# Mutating a nanobody against a Bacillus glutaredoxin

The target is a glutaredoxin family protein from the Bacillus cereus group: MQQEVILYGSDTCHYCVLGKKWLQDNNINYTMKDLTEQKYQEEFNQFQANGIPLFIIKNLDNQTVQRIVGFNRERLEKAFTL

The starting nanobody, numbered sequentially rather than by an antibody scheme: QVQLVESGGGLVQAGGSLRLSCAASRSTLSDYSIGWYRQAPGKQRELVADIETDGRTYYADSVKGRFTIARDNAKNTAYLQMNSLKPEDTAVYYCNAALQYSFGKSLWGQGTQVTVSS

Here is the predicted structure of the unmutated complex.
Amino acid sequence: MQQEVILYGSDTCHYCVLGKKWLQDNNINYTMKDLTEQKYQEEFNQFQANGIPLFIIKNLDNQTVQRIVGFNRERLEKAFTL
Amino acid sequence: QVQLVESGGGLVQAGGSLRLSCAASRSTLSDYSIGWYRQAPGKQRELVADIETDGRTYYADSVKGRFTIARDNAKNTAYLQMNSLKPEDTAVYYCNAALQYSFGKSLWGQGTQVTVSS
């Protein structure tokens, strides 16, 4: 299955740093959208999420989108069938 | 106001060991993920080790097998045991305490210098 993974957060956010390391350790390709950039802050605000990191997981085969707020190992493991 | 205080830094010969401590003065650390970051001159701050509230640990590849993070919630303290130190471990080491869902807010210490001579 083809997936696109986007992480909204910043390098000054500890749980965002942990989230990045978790994705890297699990060999999951992702795009970091750093909220220090205004364009990504504007994108992030549209989700109305109550925290960071925000994971956006797109299944490109069926055009579905899952979103996970915060570094939640259990939800992330389930989302990637780990 | 909450403060984290690092201690245990200093000058050590290559191959030696140091133990860093991170103590909180006004918050109970048991609810926090505790991380050690380091920053060498001219380099970005990097996460070296982390211990979560459930005891899970993370180590940067550059320190795996040499460094061990631990927490003692009864003493409200976290530790970084650094063995087999190398000159490239020379940096200011910072303790970080973070709660989930805080929009990236953390508690930081002021740092402790570790210098490893050859």

All structures and binding outcomes here are predictions from modeled complexes, not measurements.

## 1. Gly35 to Arg

The binder's Gly35, in CDR1, only grazes target His14. Arginine here is computed to be strongly unfavorable. The variant has no reliable pose, but a long, charged side chain probably finds little room where glycine had none to accommodate.

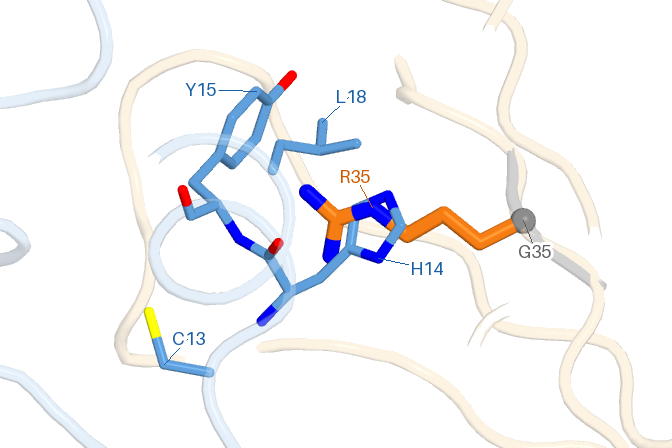
Gly35 to Arg, overlaid on the earlier pose near target Cys13, His14, Tyr15 and Leu18, with the old side chain gray, the new one orange and target residues blue. Each close-up shows one of several predicted models, with close polar atoms joined by dashes; the text goes by what most predictions agree on, which may be fewer bonds.

## 2. Ser33 to Tyr, Arg56 to Asn

Ser33 in CDR1 hydrogen bonds to target His14 and rests against Tyr15. Arg56 in CDR2 lies against target Arg73, despite their shared positive charge. Computed binding goes down sharply. With no dependable model, crowding by the tyrosine ring is only a guess, and either mutation could be responsible.

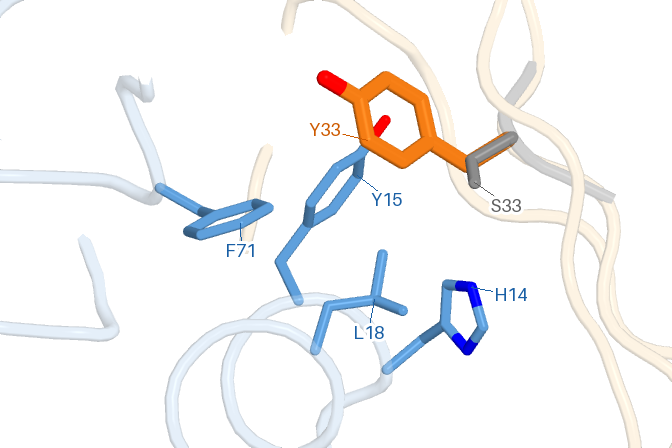
Ser33 to Tyr, overlaid on the earlier pose beside target His14, Tyr15, Leu18 and Phe71.

## 3. Gly35 to Gln, Gln100 to Tyr

Gly35 sits at the edge of target His14, while Gln100 in CDR3 contacts target Tyr15, Gly70 and Phe71 and hydrogen bonds to the Phe71 backbone. The pair is predicted to diminish binding greatly. The pose is uncertain, though both added bulk at 35 and loss of the amide at 100 are plausible costs.

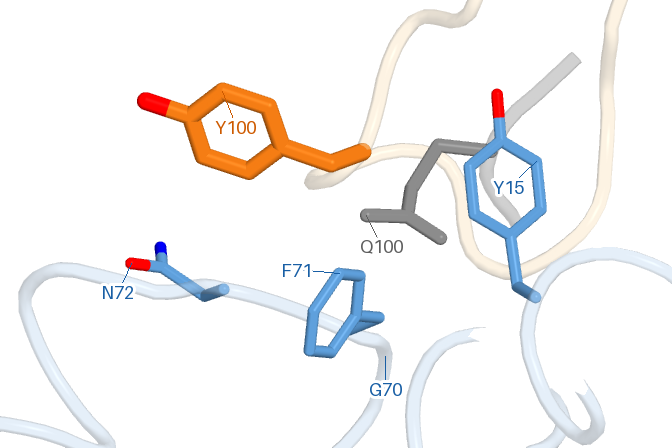
Gln100 to Tyr with target Tyr15, Gly70, Phe71 and Asn72.

## 4. Arg56 to Asn, Gly104 to Thr

Arg56 leans on target Arg73, and Gly104 in CDR3 brushes target Thr12, Cys13 and Ile52. This combination is computed to be very unfavorable, and its placement is unresolved. Threonine may restrict a loop that needs glycine's flexibility, but the asparagine could also be at fault.

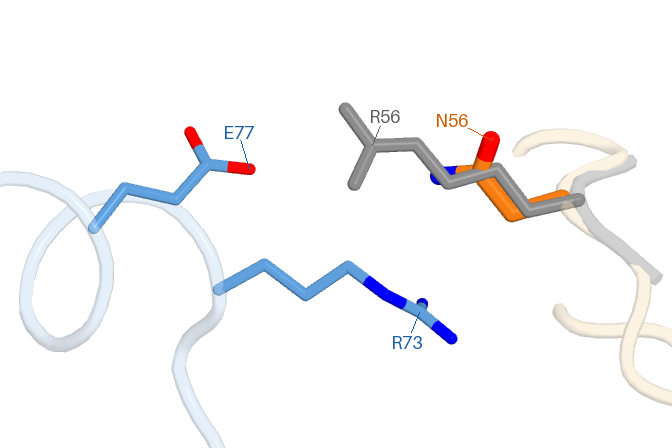
Arg56 to Asn with target Arg73 and Glu77.

## 5. Ser33 to His, Glu52 to Met

Ser33 meets target His14 and Tyr15, and Glu52 in CDR2 forms a salt bridge with target Arg73. Computed binding drops steeply, with no trustworthy pose. Neutral methionine cannot keep the salt bridge, and histidine may be too bulky at 33.

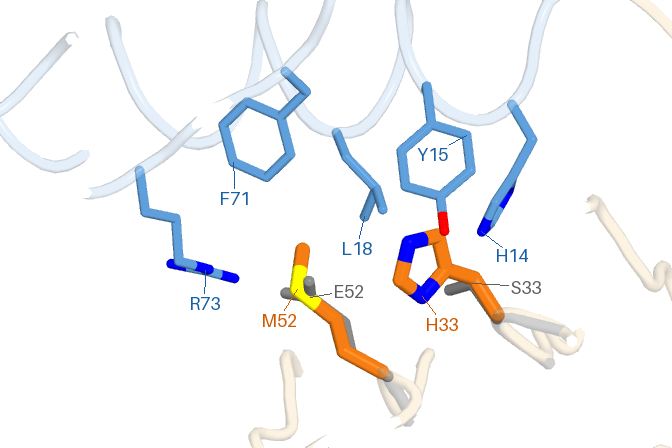
Ser33 to His and Glu52 to Met, overlaid on the earlier pose with target His14, Tyr15, Leu18, Phe71 and Arg73.

## 6. Gln100 to Glu, Phe103 to Pro

In CDR3, Gln100 bonds to the backbone of target Phe71, and Phe103 covers target Phe44, Asn50 and Gly51. The mutations are predicted to diminish binding severely. No clear complex emerges. Glutamate lacks the amide's hydrogen bond donor, while proline removes an aromatic surface and constrains the loop, so either could matter.

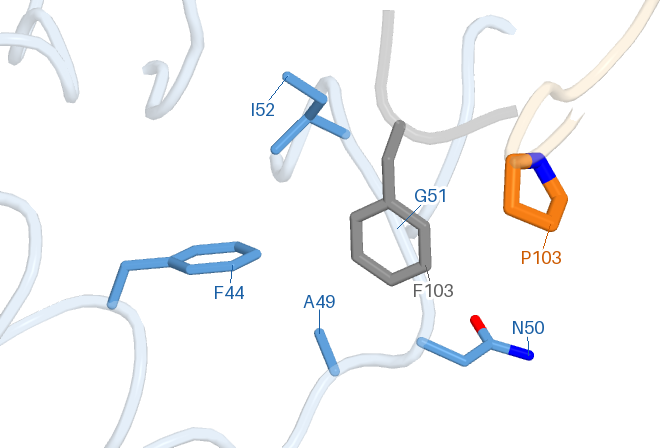
Phe103 to Pro with target Phe44, Ala49, Asn50, Gly51 and Ile52.

## 7. Tyr101 to Ile

Tyr101 in CDR3 lies over target Val69 and Gly70. Computed binding goes down with isoleucine. The pose is unreliable, but tyrosine's particular size and shape may suit this shallow contact better than a branched side chain.

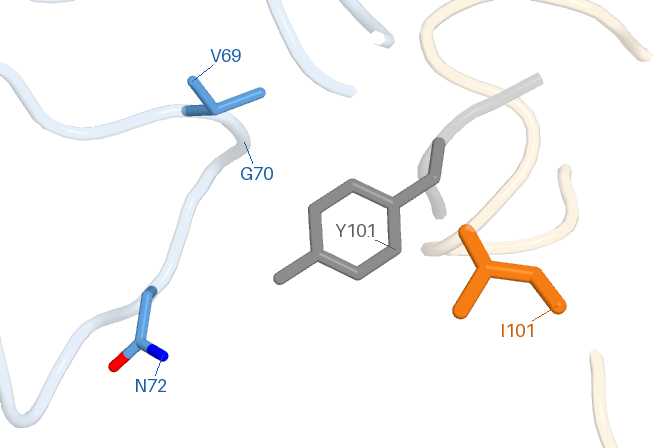
Tyr101 to Ile, overlaid on the earlier pose by target Val69, Gly70 and Asn72.

## 8. Arg56 to Gln, Tyr59 to Phe

Arg56 presses against target Arg73, whereas Tyr59, also in CDR2, has no persistent target contact. The pair is computed to be favorable and becomes the incumbent.

Gln56 only skims target Arg73, and Phe59 still makes no lasting contact. The binder's Tyr58 gains target Leu18, while its Gln100 loses Gly70. Relief of charge repulsion is a tempting explanation, but neither mutation is tested alone and the contacts do not settle it.

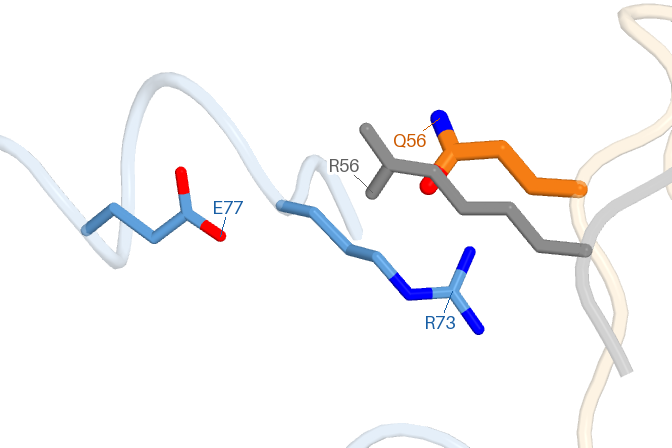
Arg56 to Gln with target Arg73 and Glu77.

## 9. Tyr58 to Ile

Tyr58 in CDR2 rests on Leu18 and Lys21 of a target helix. Isoleucine is predicted to boost binding and is carried forward.

Ile58 keeps those partners and adds target Phe71 and Arg73. The binder's framework Asp61 now forms a salt bridge with target Lys21. Gln56 settles against target Arg73 and Gln100 regains Gly70, although the binder's Leu47 leaves His14. A compact hydrophobic side chain probably lets this face sit closer to the helix.

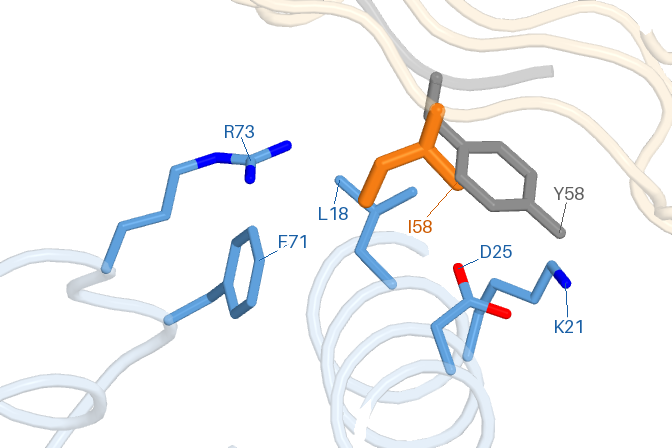
Tyr58 to Ile with target Leu18, Lys21, Asp25, Phe71 and Arg73.

## 10. Ser33 to Asp, Phe103 to Trp

In the incumbent, Ser33 touches target Tyr15, and Phe103 contacts target Phe44, Asn50 and Gly51. Computed binding goes down, so the incumbent stays.

Asp33 hydrogen bonds to target Tyr15, and Trp103 keeps the old contacts while bonding to the Asn50 backbone. The binder's backbone also gains bonds to target Lys21 and Tyr15. However, binder Asn96, Gln100 and Tyr101 lose contact with target His14, Gly70 and Val69, respectively. The lost packing may outweigh the new hydrogen bonds.

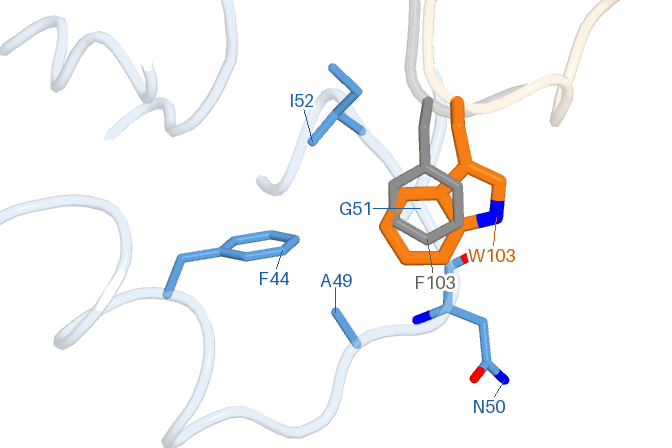
Phe103 to Trp with target Phe44, Ala49, Asn50, Gly51 and Ile52.

## 11. Asp50 to Asn, Leu99 to Pro, Tyr101 to Lys, Ser106 to Ala

Asp50 in CDR2 hydrogen bonds to target His14 and touches Leu18. In CDR3, Tyr101 contacts target Val69, while Leu99 and Ser106 graze target Tyr15 and His14, respectively. The set is computed to be highly unfavorable and yields no credible pose. Neutralizing Asp50 or reshaping CDR3 could each explain it.

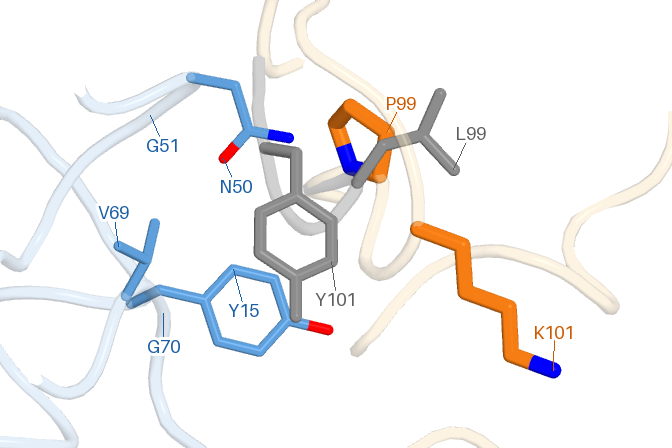
Tyr101 to Lys and Leu99 to Pro, overlaid on the earlier pose with target Tyr15, Asn50, Gly51, Val69 and Gly70.

## 12. Ser33 to Asp, Gln56 to Arg, Ala98 to Asn, Phe103 to Trp

Ser33 touches target Tyr15, and Gln56 touches target Arg73. Ala98 in CDR3 sits against target His14 and Tyr15, and Phe103 against target Phe44, Asn50 and Gly51. Computed binding goes up, and all four mutations enter the incumbent.

Asp33 and the backbones of Asn98 and Gln100 hydrogen bond to target Tyr15, while the Phe59 backbone bonds to target Lys21. Trp103 trades target Phe44 for Val69 and Gly70. Some packing is lost, including that of Ile58 on target Phe71.

Variant 10 also had Asp33 and Trp103, so the difference lies with Asn98, Arg56 or both. Since Arg56 again sits near target Arg73, that repulsion appears tolerable.

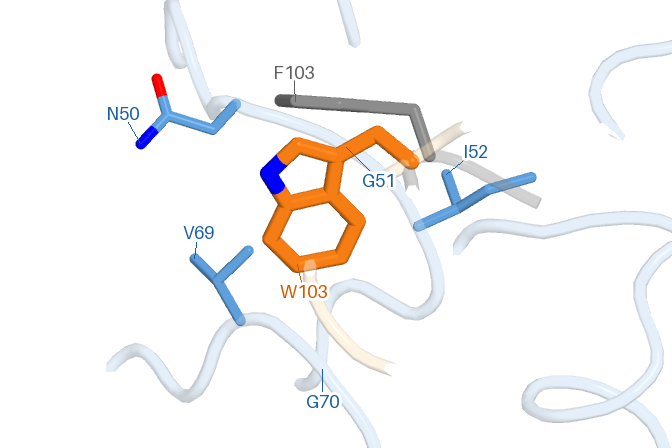
Phe103 to Trp, with the old binder overlaid on the new pose, beside target Asn50, Gly51, Ile52, Val69 and Gly70.

## 13. Asn98 to Leu

Asn98 nestles against target His14 and Tyr15, bonding to the latter through its backbone. Leucine is predicted to diminish binding drastically, and the pose becomes uncertain. Leucine has the same backbone groups, so the problem is probably a bulkier, nonpolar side chain in a space that accepts alanine or asparagine.

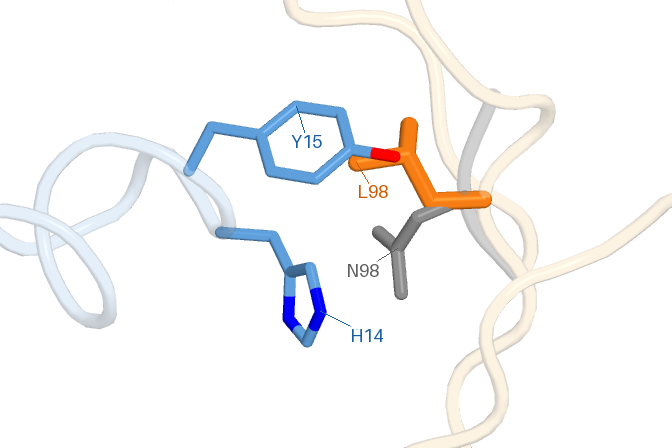
Asn98 to Leu with target His14 and Tyr15.

## 14. Arg56 to Ser, Asn98 to Glu, Leu99 to Met, Ser106 to Asp

Arg56 contacts target Arg73, and Asn98 contacts target His14 and Tyr15. Leu99 and Ser106 lie at the fringes of target Tyr15 and His14. Computed binding falls a long way, leaving no dependable structure. Glutamate may overfill position 98, though the other mutations cannot be excluded.

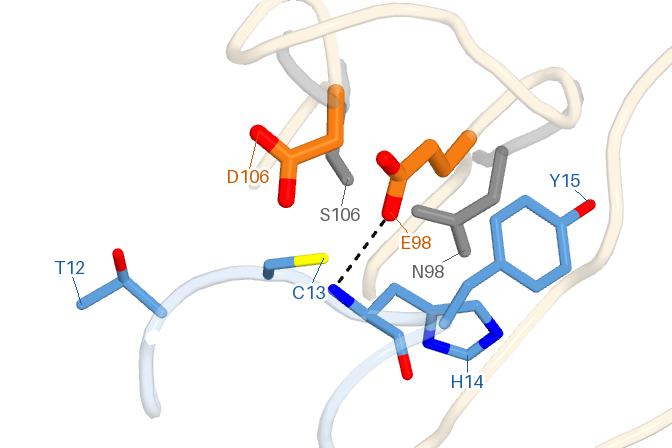
Asn98 to Glu and Ser106 to Asp with target Thr12, Cys13, His14 and Tyr15.

## 15. Gly35 to Gln

Gly35 still makes only glancing contact with target His14. On its own, glutamine is computed to be strongly unfavorable.

Gln35 just reaches target Leu18, and the binder's Asp50 loses both its hydrogen bond and its packing with target His14. Gains elsewhere, including a salt bridge from Arg56 to target Glu77, do not compensate. Glycine probably leaves the space His14 needs to meet Asp50, which would also fit variants 1 and 3.

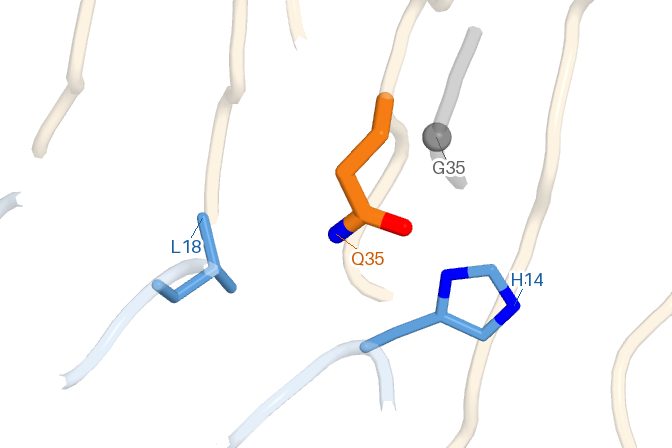
Gly35 to Gln with target His14 and Leu18.

## 16. Arg56 to His

Arg56 lies alongside the similarly charged target Arg73. With histidine, computed binding is essentially unchanged, and the incumbent keeps arginine.

His56 retains the contact without the close pairing of positive charges. Binder Tyr101 regains target Val69, while Trp103 shifts from target Val69 and Gly70 to Phe44. Charge at 56 seems to matter little in this setting.

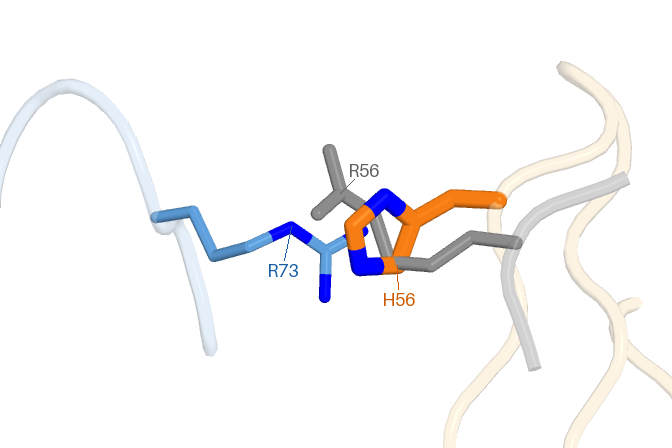
Arg56 to His with target Arg73.

## 17. Asp33 to Val, Asp50 to Ser, Leu99 to Trp, Gln100 to Met

Asp33 and Asp50 hydrogen bond to target Tyr15 and His14, respectively. Leu99 skims target Tyr15, and Gln100 bonds to both Tyr15 and the Phe71 backbone. Together the mutations are predicted to diminish binding heavily. No firm pose results, plausibly because several polar partners disappear at once.

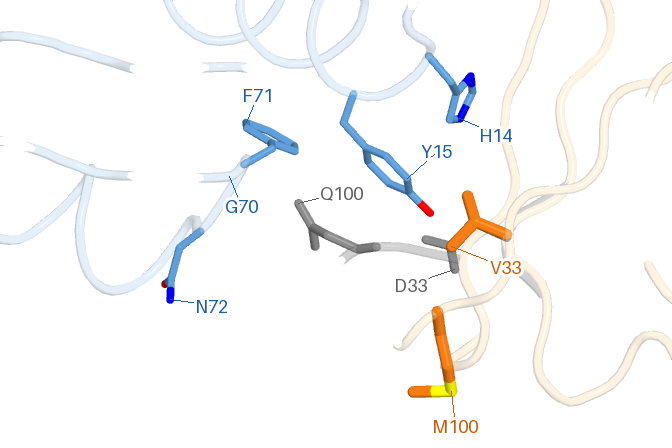
Gln100 to Met and Asp33 to Val, overlaid on the earlier pose with target His14, Tyr15, Gly70, Phe71 and Asn72.

## 18. Asp33 to Ser, Asp50 to His, Arg56 to Gly, Asn96 to Asp

Asp33 bonds to target Tyr15, and Asp50 to target His14. Arg56 touches target Arg73, and Asn96 in CDR3 lightly meets target His14. Computed binding goes far down, and the complex is poorly defined. Replacing Asp50 with a ring may disturb the His14 site, but no mutation is isolated.

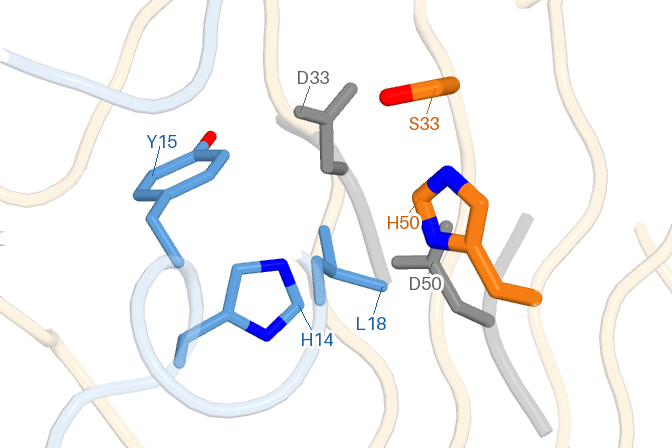
Asp50 to His and Asp33 to Ser with target His14, Tyr15 and Leu18.

## 19. Leu99 to Gly, Tyr101 to Trp

Leu99 grazes target Tyr15, and Tyr101 loosely borders target Val69, Gly70, Phe71 and Asn72. The pair is computed to be markedly unfavorable.

Gly99 stays at the edge of target Tyr15, but Trp101 finds no stable partner. Between them, Gln100 loses its backbone bond to target Tyr15 and its packing on Phe71, and Trp103 leaves target Val69. These lightly touching residues may help hold CDR3 in shape.

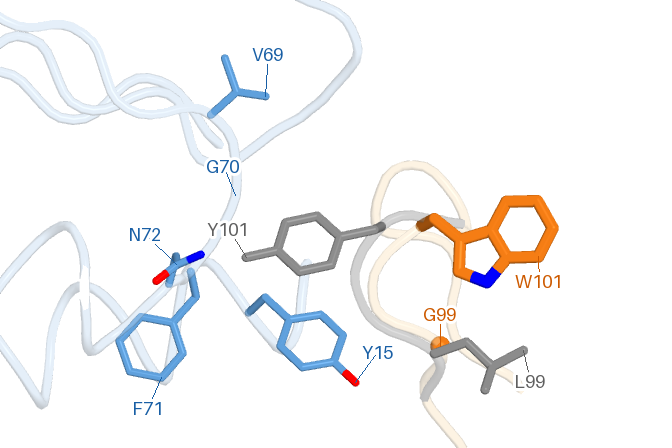
Tyr101 to Trp and Leu99 to Gly with target Tyr15, Val69, Gly70, Phe71 and Asn72.

## What the predictions favor

The best design overall is variant 12, with a confidently modeled interface and far better predicted binding than the start. It carries Ser33 to Asp, Tyr58 to Ile, Tyr59 to Phe, Ala98 to Asn and Phe103 to Trp.

Its sequence: QVQLVESGGGLVQAGGSLRLSCAASRSTLSDYDIGWYRQAPGKQRELVADIETDGRTIFADSVKGRFTIARDNAKNTAYLQMNSLKPEDTAVYYCNANLQYSWGKSLWGQGTQVTVSS

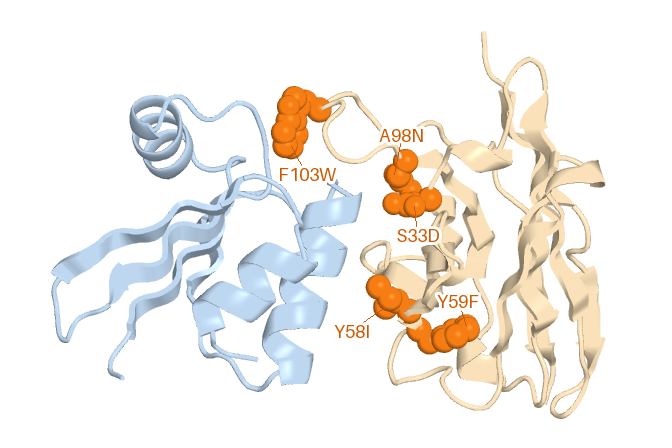
The final complex, with the target pale blue, the binder pale orange and side chains that differ from the start as orange spheres.

The predictions favor compact polar partners around target His14 and Tyr15. Binder Tyr37 and Asp50 hydrogen bond to His14, with Gly35 apparently leaving room. Asp33 and the backbones of Asn98 and Gln100 engage Tyr15, and Gln100 also bonds to the target's Phe71 backbone.

Along the target helix, the models favor aliphatic side chains: binder Leu47 on Val17, and Ile58 on Leu18 and Lys21. Ile58 is the only gain traced to a single mutation. Acidic Glu52 and Asp61 pair with target Arg73 and Lys21, and an aromatic residue at binder position 103 covers target Asn50 and Gly51. Position 56 accepts arginine, glutamine or histidine in the backgrounds tried.

The clearest things to avoid are long side chains at binder position 35, leucine at 98 and isoleucine at 101. Replacing Asp50, Glu52, Leu99 or Gln100 also looks risky, although that evidence comes only from combined mutations.